The binder here, a nanobody, covered a mostly greasy face of its target, where small and branched nonpolar side chains sat on strands and nearby loops, broken by a glutamine, an arginine and exposed stretches of backbone. The target was a proteinase inhibitor I42 chagasin domain-containing protein from Betaproteobacteria. The changes in binding described below came from a computational model judging predicted interfaces; structures and outcomes alike were computed, not measured.

Target sequence: MSPSRALAVALTALAVAACSSNPAADPWNRAPIVRNTDASIEGRSETVKRGDTLAVHLESNPSTGYRWELTRLAGAAVAQIGIPDYQPETAAGVPRIGAPGHTTFRFRAMQPGTSSIELALRRPWETGVAPAKTVRFEISVP

Starting nanobody sequence: QVQLVESGGGLVQPGRSLRLSCAASGYTIRYMAMAWYRQAPGKQRELVASIFNDGSTDYADSVKGRFTISRDNGKNTVYLQMNSLKPEDTAVYYCNVYTQEYWGQGTQVTVSS

Both chains were numbered sequentially from the first residue shown, not by an antibody scheme.

In the starting design, the binder's first loop did much of the work. Tyr27 hydrogen-bonded to the target's Gln80 and lay against Pro84. Tyr31 covered Leu70, Arg72 and Leu73, Met32 reached Gln80, Gly82 and Ile83, and the backbones of Tyr31 and Ala33 paired with that of Gln80. In the second loop, Phe52 met Met110, Asn53 hydrogen-bonded to the backbone of Val78, and Asp54 sat against Ala76. In the third, Val97 paired with Gly82 through its backbone, Tyr98 touched Trp28 and Ile81, and Tyr102 met Ile83. Framework residue Val2 also touched Ile83.

## Step 1: Y31D and F52N

These two mutations were made together on the starting design, which served as the first baseline. Predicted binding was greatly reduced, so the baseline stayed. Tyr31 had covered Leu70, Arg72 and Leu73, and Phe52 had covered Met110; the model could not place the variant reliably. A likely reason is that two broad aromatic rings gave way to small polar side chains on a largely nonpolar surface.

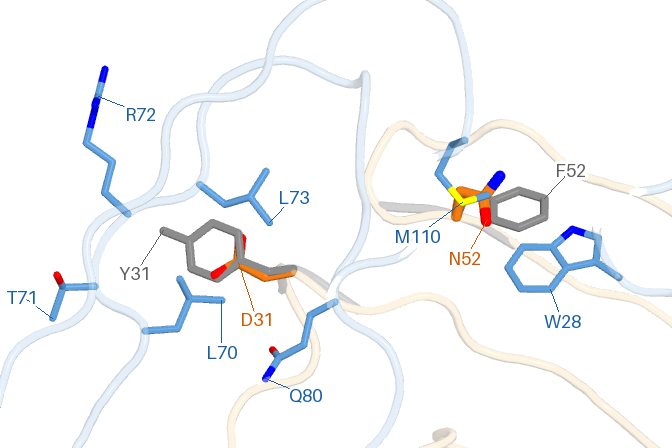
Y31D and F52N, with the old side chains in gray, the new ones in orange and target residues including Leu70, Arg72, Leu73 and Met110 in blue. Here and below, any dashes link polar atoms that lie close in one sampled model; some don't hold up in repeat predictions, and the text doesn't count them.

## Step 2: Y27V and F52Y

The next pair changed Tyr27 to Val and Phe52 to Tyr. The result was a large drop in predicted binding, and the baseline was kept. Tyr27 had hydrogen-bonded to Gln80 and packed against Pro84, contacts that could not be traced in the variant's uncertain pose. Valine is smaller and cannot make a side-chain hydrogen bond, which may have mattered, though F52Y was never separated from it.

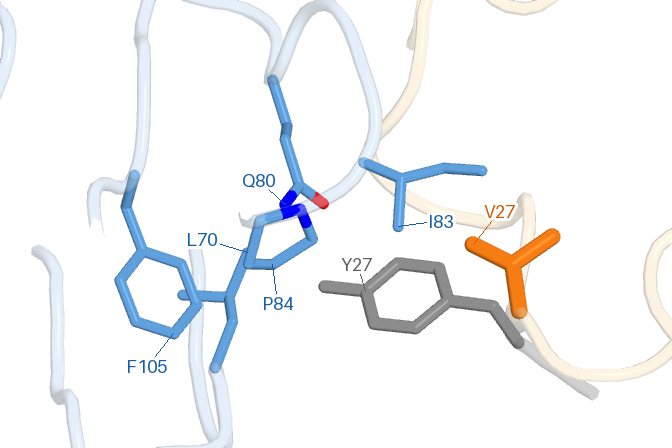
Y27V beside the target's Leu70, Gln80, Ile83, Pro84 and Phe105.

## Step 3: M32F and A33S

Here two neighbors in the first loop were changed. Predicted binding was again much reduced, and the baseline did not move. Met32 had touched Gln80, Gly82 and Ile83, while Ala33 had used its backbone to bond with that of Gln80. No dependable pose emerged for the variant. Perhaps an aromatic ring suited position 32 less well than methionine's slim chain, but the contacts could not settle it.

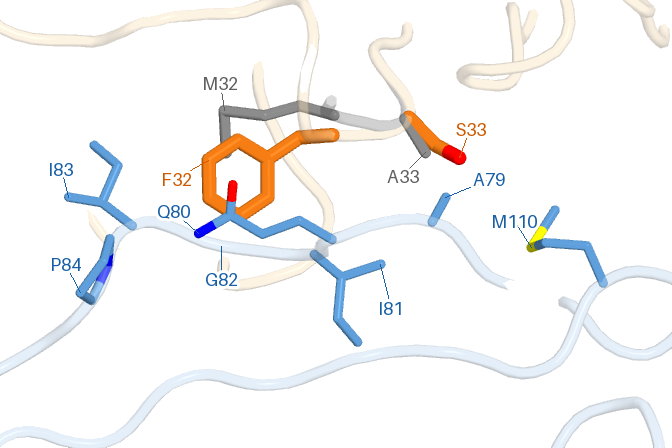
M32F and A33S near the target's Gln80, Ile81, Gly82 and Ile83.

## Step 4: Y27Q and Y31T

Both first-loop tyrosines were replaced at once. Predicted binding fell far below the baseline, which was retained. The starting side chains had shared Gln80 and spread over Pro84, Leu70, Arg72 and Leu73; the model gave no trustworthy arrangement for their replacements. Glutamine can still hydrogen-bond, so the loss of aromatic surface at the two positions is a reasonable inference, without saying which counted more.

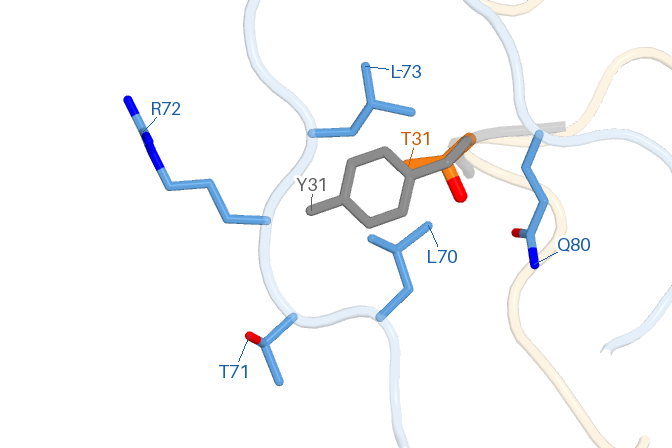
Y31T beside the target's Leu70, Thr71, Arg72, Leu73 and Gln80.

## Step 5: N53Y and Y102N

This step put a tyrosine in the second loop and took one from the third. Predicted binding was strongly reduced, leaving the baseline in place. Asn53 had hydrogen-bonded to the backbone of Val78 and rested on Ala79, and Tyr102 had packed on Ile83. The variant's interface was too uncertain to read. Tyrosine may have been too bulky at position 53, while asparagine offered Ile83 a smaller, more polar partner.

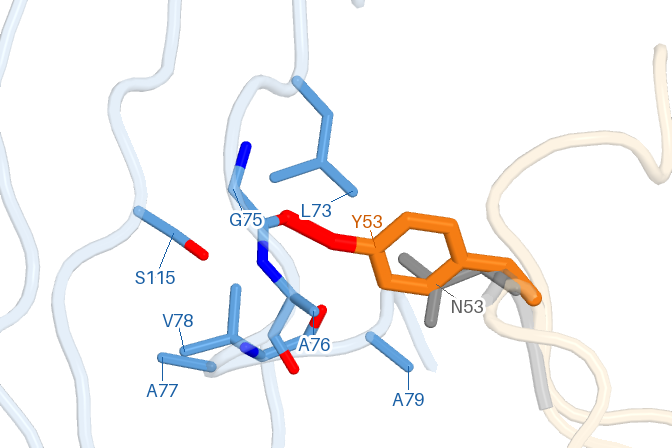
N53Y near the target's Ala76, Ala77, Val78 and Ala79.

## Step 6: Y27Q, Y31L and M32H

Three adjoining contact positions changed together. Much weaker binding was predicted, and the baseline remained. Between them, the original residues had covered Leu70, Arg72, Leu73, Gln80, Gly82, Ile83 and Pro84, yet no firm pose could be assigned to the variant. Leucine kept position 31 nonpolar but not aromatic, which suggests that greasiness alone was not enough there, although the other two mutations clouded the point.

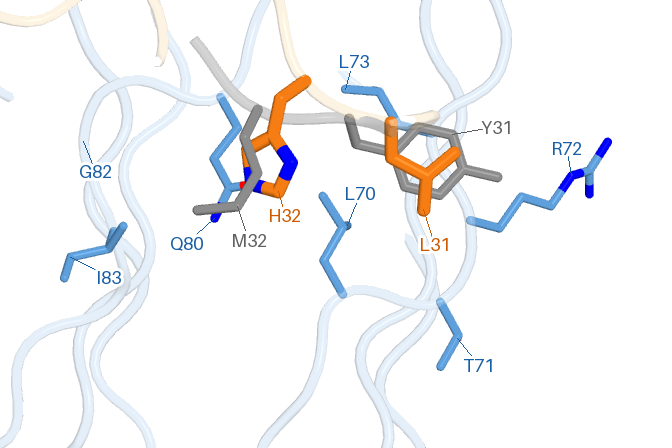
Y31L and M32H beside the target's Leu70, Leu73, Gln80, Gly82 and Ile83.

## Step 7: Y27L and Y102T

Leucine replaced Tyr27 and threonine replaced Tyr102. Predicted binding was reduced by a wide margin, so the baseline held. Tyr27 had supplied both a hydrogen bond to Gln80 and packing on Pro84, and Tyr102 had packed on Ile83. The variant could not be positioned with confidence. Neither replacement was aromatic, and leucine could not hydrogen-bond through its side chain, a plausible but unseparated pair of losses.

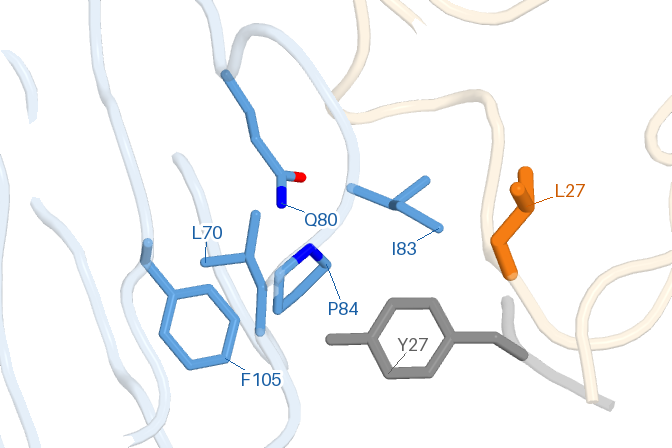
Y27L beside the target's Leu70, Gln80, Ile83, Pro84 and Phe105.

## Step 8: T99G

A single mutation removed the side chain of Thr99 in the third loop. Predicted binding was improved, and this variant became the new baseline. Thr99 had only grazed Gly82, and Gly99 had no lasting contact with the target. Val2 and Met32 also lost their packing on Ile83. The contacts therefore did not explain the gain.

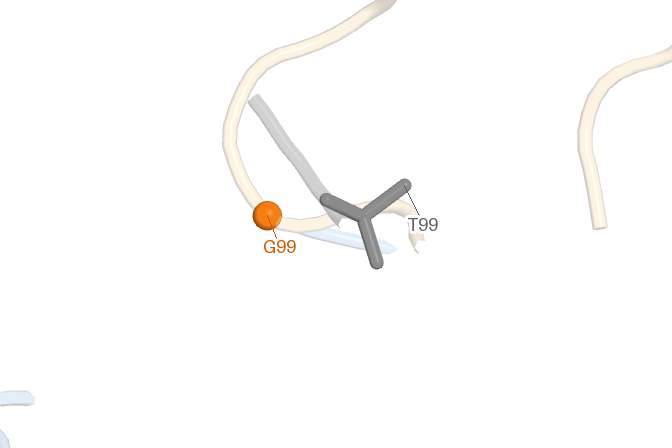
T99G, where no target residue lay close enough to be drawn.

## Step 9: Y98D, Q100E and Y102W

Three third-loop mutations were added to the T99G design. Predicted binding was essentially unchanged, and the baseline was not replaced. In that baseline, Tyr98 packed on Met110, while Gln100 and Tyr102 had no steady target contact. After the pose shifted, Asp98 formed a salt bridge with Arg108 and a backbone pairing with Gly82, Glu100 hydrogen-bonded to the backbone of Ile83, and Trp102 packed on Ile83. Losing Tyr98's contact with Met110 may have offset these gains.

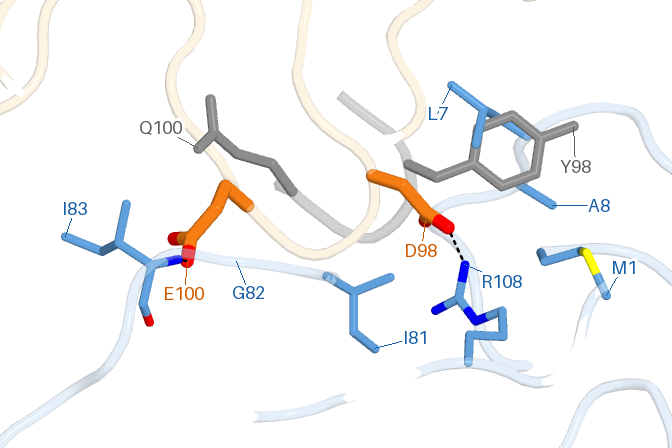
Y98D and Q100E near the target's Ile81, Gly82, Ile83 and Arg108.

## Step 10: Y31R and F52I

Positions 31 and 52 were changed together again. Predicted binding was greatly reduced, and the T99G design stayed as the baseline. Its Tyr31 covered Leu70, Arg72 and Leu73 and also hydrogen-bonded to the backbone of Thr71; Phe52 packed on Met110. The variant had no reliable pose. Arginine brought a positive charge near the target's own Arg72, and this may have been unfavorable, though F52I could have contributed.

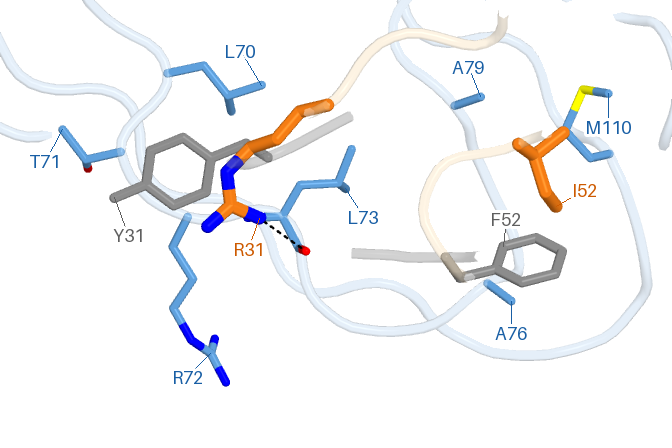
Y31R and F52I near the target's Leu70, Thr71, Arg72, Leu73 and Met110.

## Step 11: D54W, V97M and Y102W

One second-loop and two third-loop mutations were combined. Predicted binding was improved, and the triple variant became the baseline. Asp54 had met only Ala76, whereas Trp54 spread across Ala76, Ala77, Val78, Met110 and Gln111. Met97 just brushed Ile83, and Trp102 made no steady contact. A large aromatic surface suited this nonpolar patch better than a small charged one, by inference, but the shared step and a shifted pose left the credit undivided.

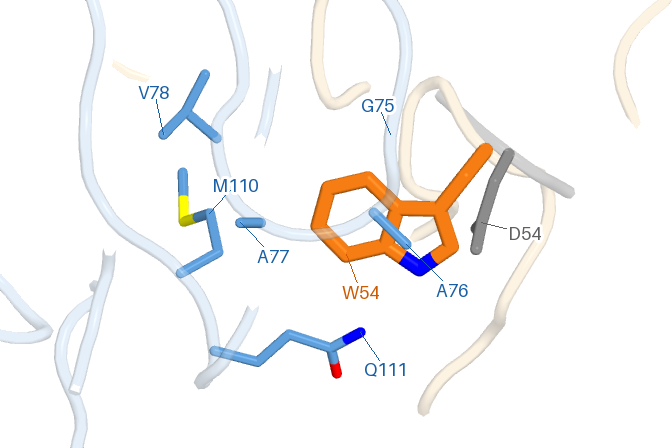
D54W beside the target's Ala76, Ala77, Val78, Met110 and Gln111.

## Step 12: Q100E and E101D

Two neighboring third-loop residues were changed next. Predicted binding was improved once more, and the pair was carried into a new baseline. Gln100 had scarcely met Ile83; Glu100 hydrogen-bonded to the backbone of Gly82. Position 101 had no steady target contact before or after. The new hydrogen bond may have helped, but the pose also shifted, Tyr31 lost its packing on Thr71, and E101D was not tested apart.

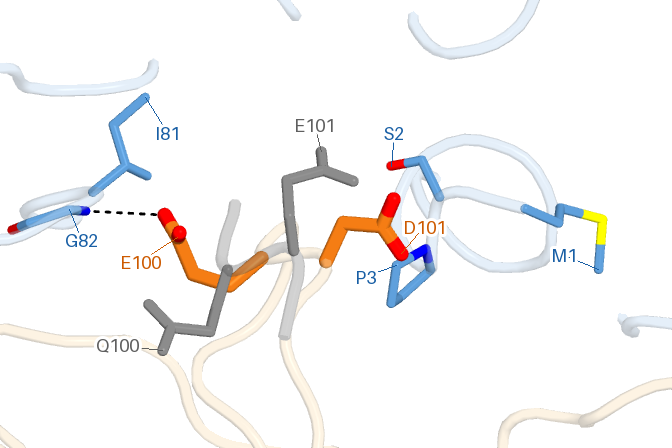
Q100E and E101D near the target's Met1, Ser2, Pro3, Ile81 and Gly82.

## Step 13: N53R

Asn53 was changed alone, to arginine. Predicted binding was much reduced, and the baseline stood. Asn53 had hydrogen-bonded to the backbone of Val78 and packed on Ala79, and no secure pose was found with arginine. As with tyrosine earlier, a much larger side chain probably fitted poorly where the compact asparagine had sat.

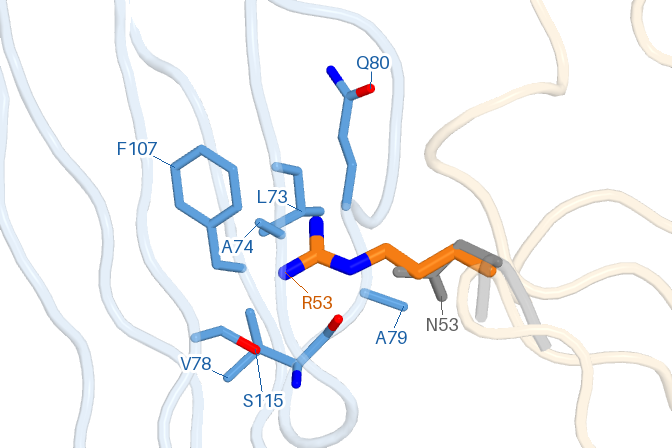
N53R near the target's Leu73, Val78, Ala79 and Gln80.

## Step 14: F52K

Phe52 became lysine, with nothing else altered. Predicted binding was about unchanged, so the baseline was kept. Both side chains packed on Met110, despite a shift in the pose. Lysine's long carbon chain could plausibly stand in for the ring against methionine.

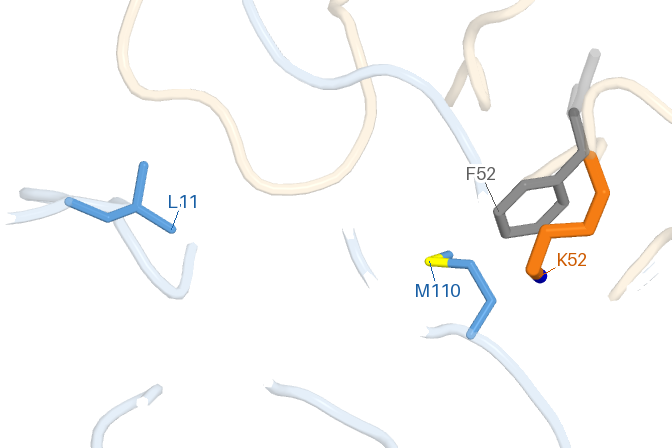
F52K beside the target's Leu11 and Met110.

## Step 15: G99L

The glycine introduced earlier at position 99 was replaced by leucine. Predicted binding stayed level, and the baseline was unaltered. Gly99 had no steady contact, and Leu99 made only a passing one with Arg108. The pose shifted and Val2 lost its packing on Ile83. The larger side chain thus brought little new contact to set against that loss.

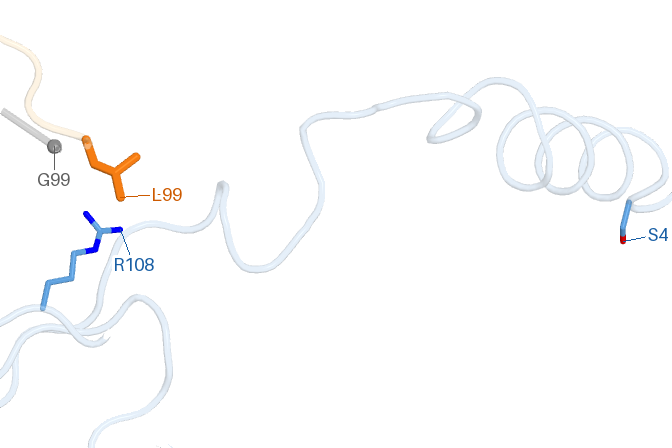
G99L beside the target's Ser4 and Arg108.

## Step 16: W54D, Y98I and G99T

This step returned positions 54 and 99 to their starting residues and changed Tyr98 to isoleucine. Predicted binding was sharply reduced, and the baseline remained. Trp54 had covered five target residues; Asp54 kept only Ala76. Ile98 exchanged Met110 for Trp28, and Thr99 barely met Ile81 and Arg108. The lost aromatic surface at position 54 was a likely factor, not an isolated one.

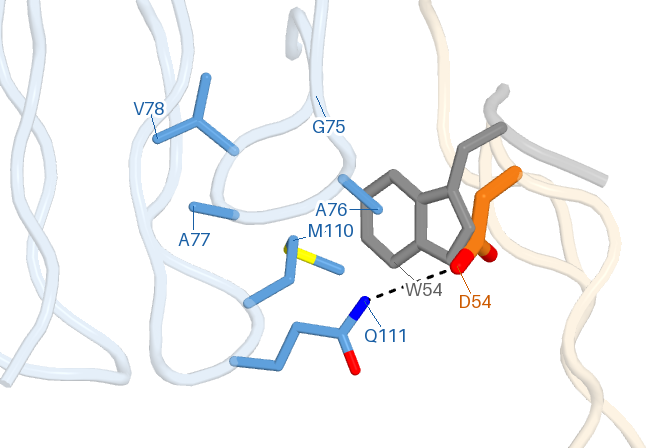
W54D beside the target's Ala76, Ala77, Val78, Met110 and Gln111.

## Step 17: Y27D

Tyr27 was changed by itself, to aspartate. Predicted binding was greatly reduced, and the baseline was not displaced. Tyr27 had hydrogen-bonded to Gln80 and packed on Gln80, Ile83 and Pro84; Asp27 kept only Ile83, while Tyr98 gained contact with Trp28. A small charged side chain probably served this partly nonpolar site poorly.

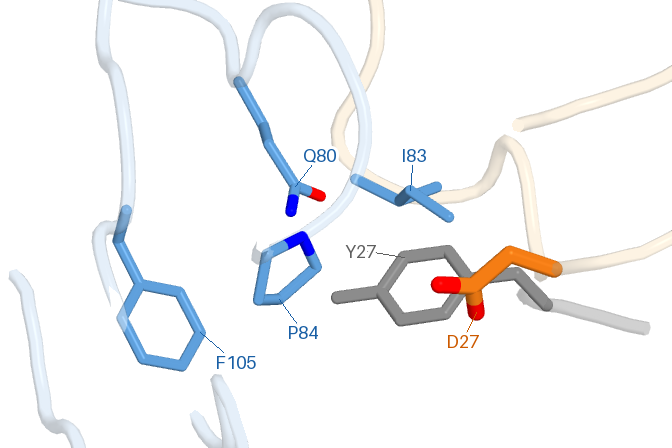
Y27D beside the target's Gln80, Ile83, Pro84 and Phe105.

## The final design

The best design was the baseline set at step 12, carrying D54W, V97M, T99G, Q100E, E101D and Y102W. Its predicted binding was far better than that of the starting nanobody, with a confident modelled interface.

Final nanobody sequence: QVQLVESGGGLVQPGRSLRLSCAASGYTIRYMAMAWYRQAPGKQRELVASIFNWGSTDYADSVKGRFTISRDNGKNTVYLQMNSLKPEDTAVYYCNMYGEDWWGQGTQVTVSS

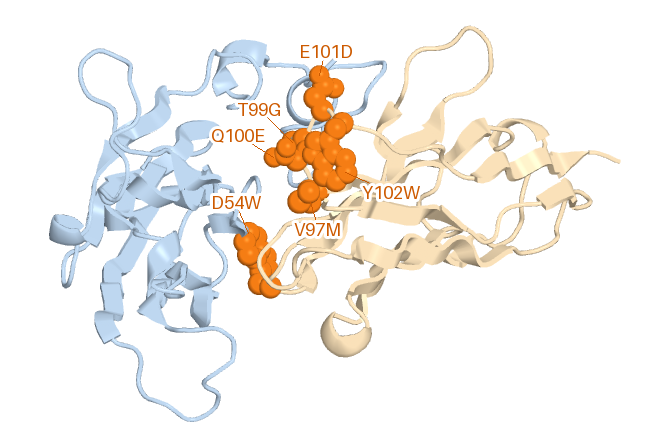
The whole final complex, with the target in pale blue, the binder in pale orange and the side chains that differ from the start as orange spheres.

## What this target wanted from a binder

The predictions favored keeping Tyr27, whose ring and hydrogen bond served Gln80, Ile83 and Pro84; every replacement accompanied a large loss, including aspartate alone. They also favored Tyr31 over Leu70, Arg72 and Leu73, though its replacements were always tested with others. Met32 was best left alone, with the same doubt. Position 53 called for compact asparagine bonded to the backbone of Val78, and bulky arginine there was costly by itself.

At position 54, a broad aromatic side chain was favored over aspartate against Ala76, Ala77, Val78 and Met110, though only in combinations. Position 52 needed something able to lie on Met110, and lysine did as well as phenylalanine. In the third loop, glycine at 99 was favored over threonine for reasons the contacts did not show, and leucine was tolerated. Glutamate at 100 repeatedly reached target backbone, but its own value was not isolated, nor were those of the changes at 97, 101 and 102. The clearest things to avoid were small or charged replacements for Tyr27 and bulk at position 53.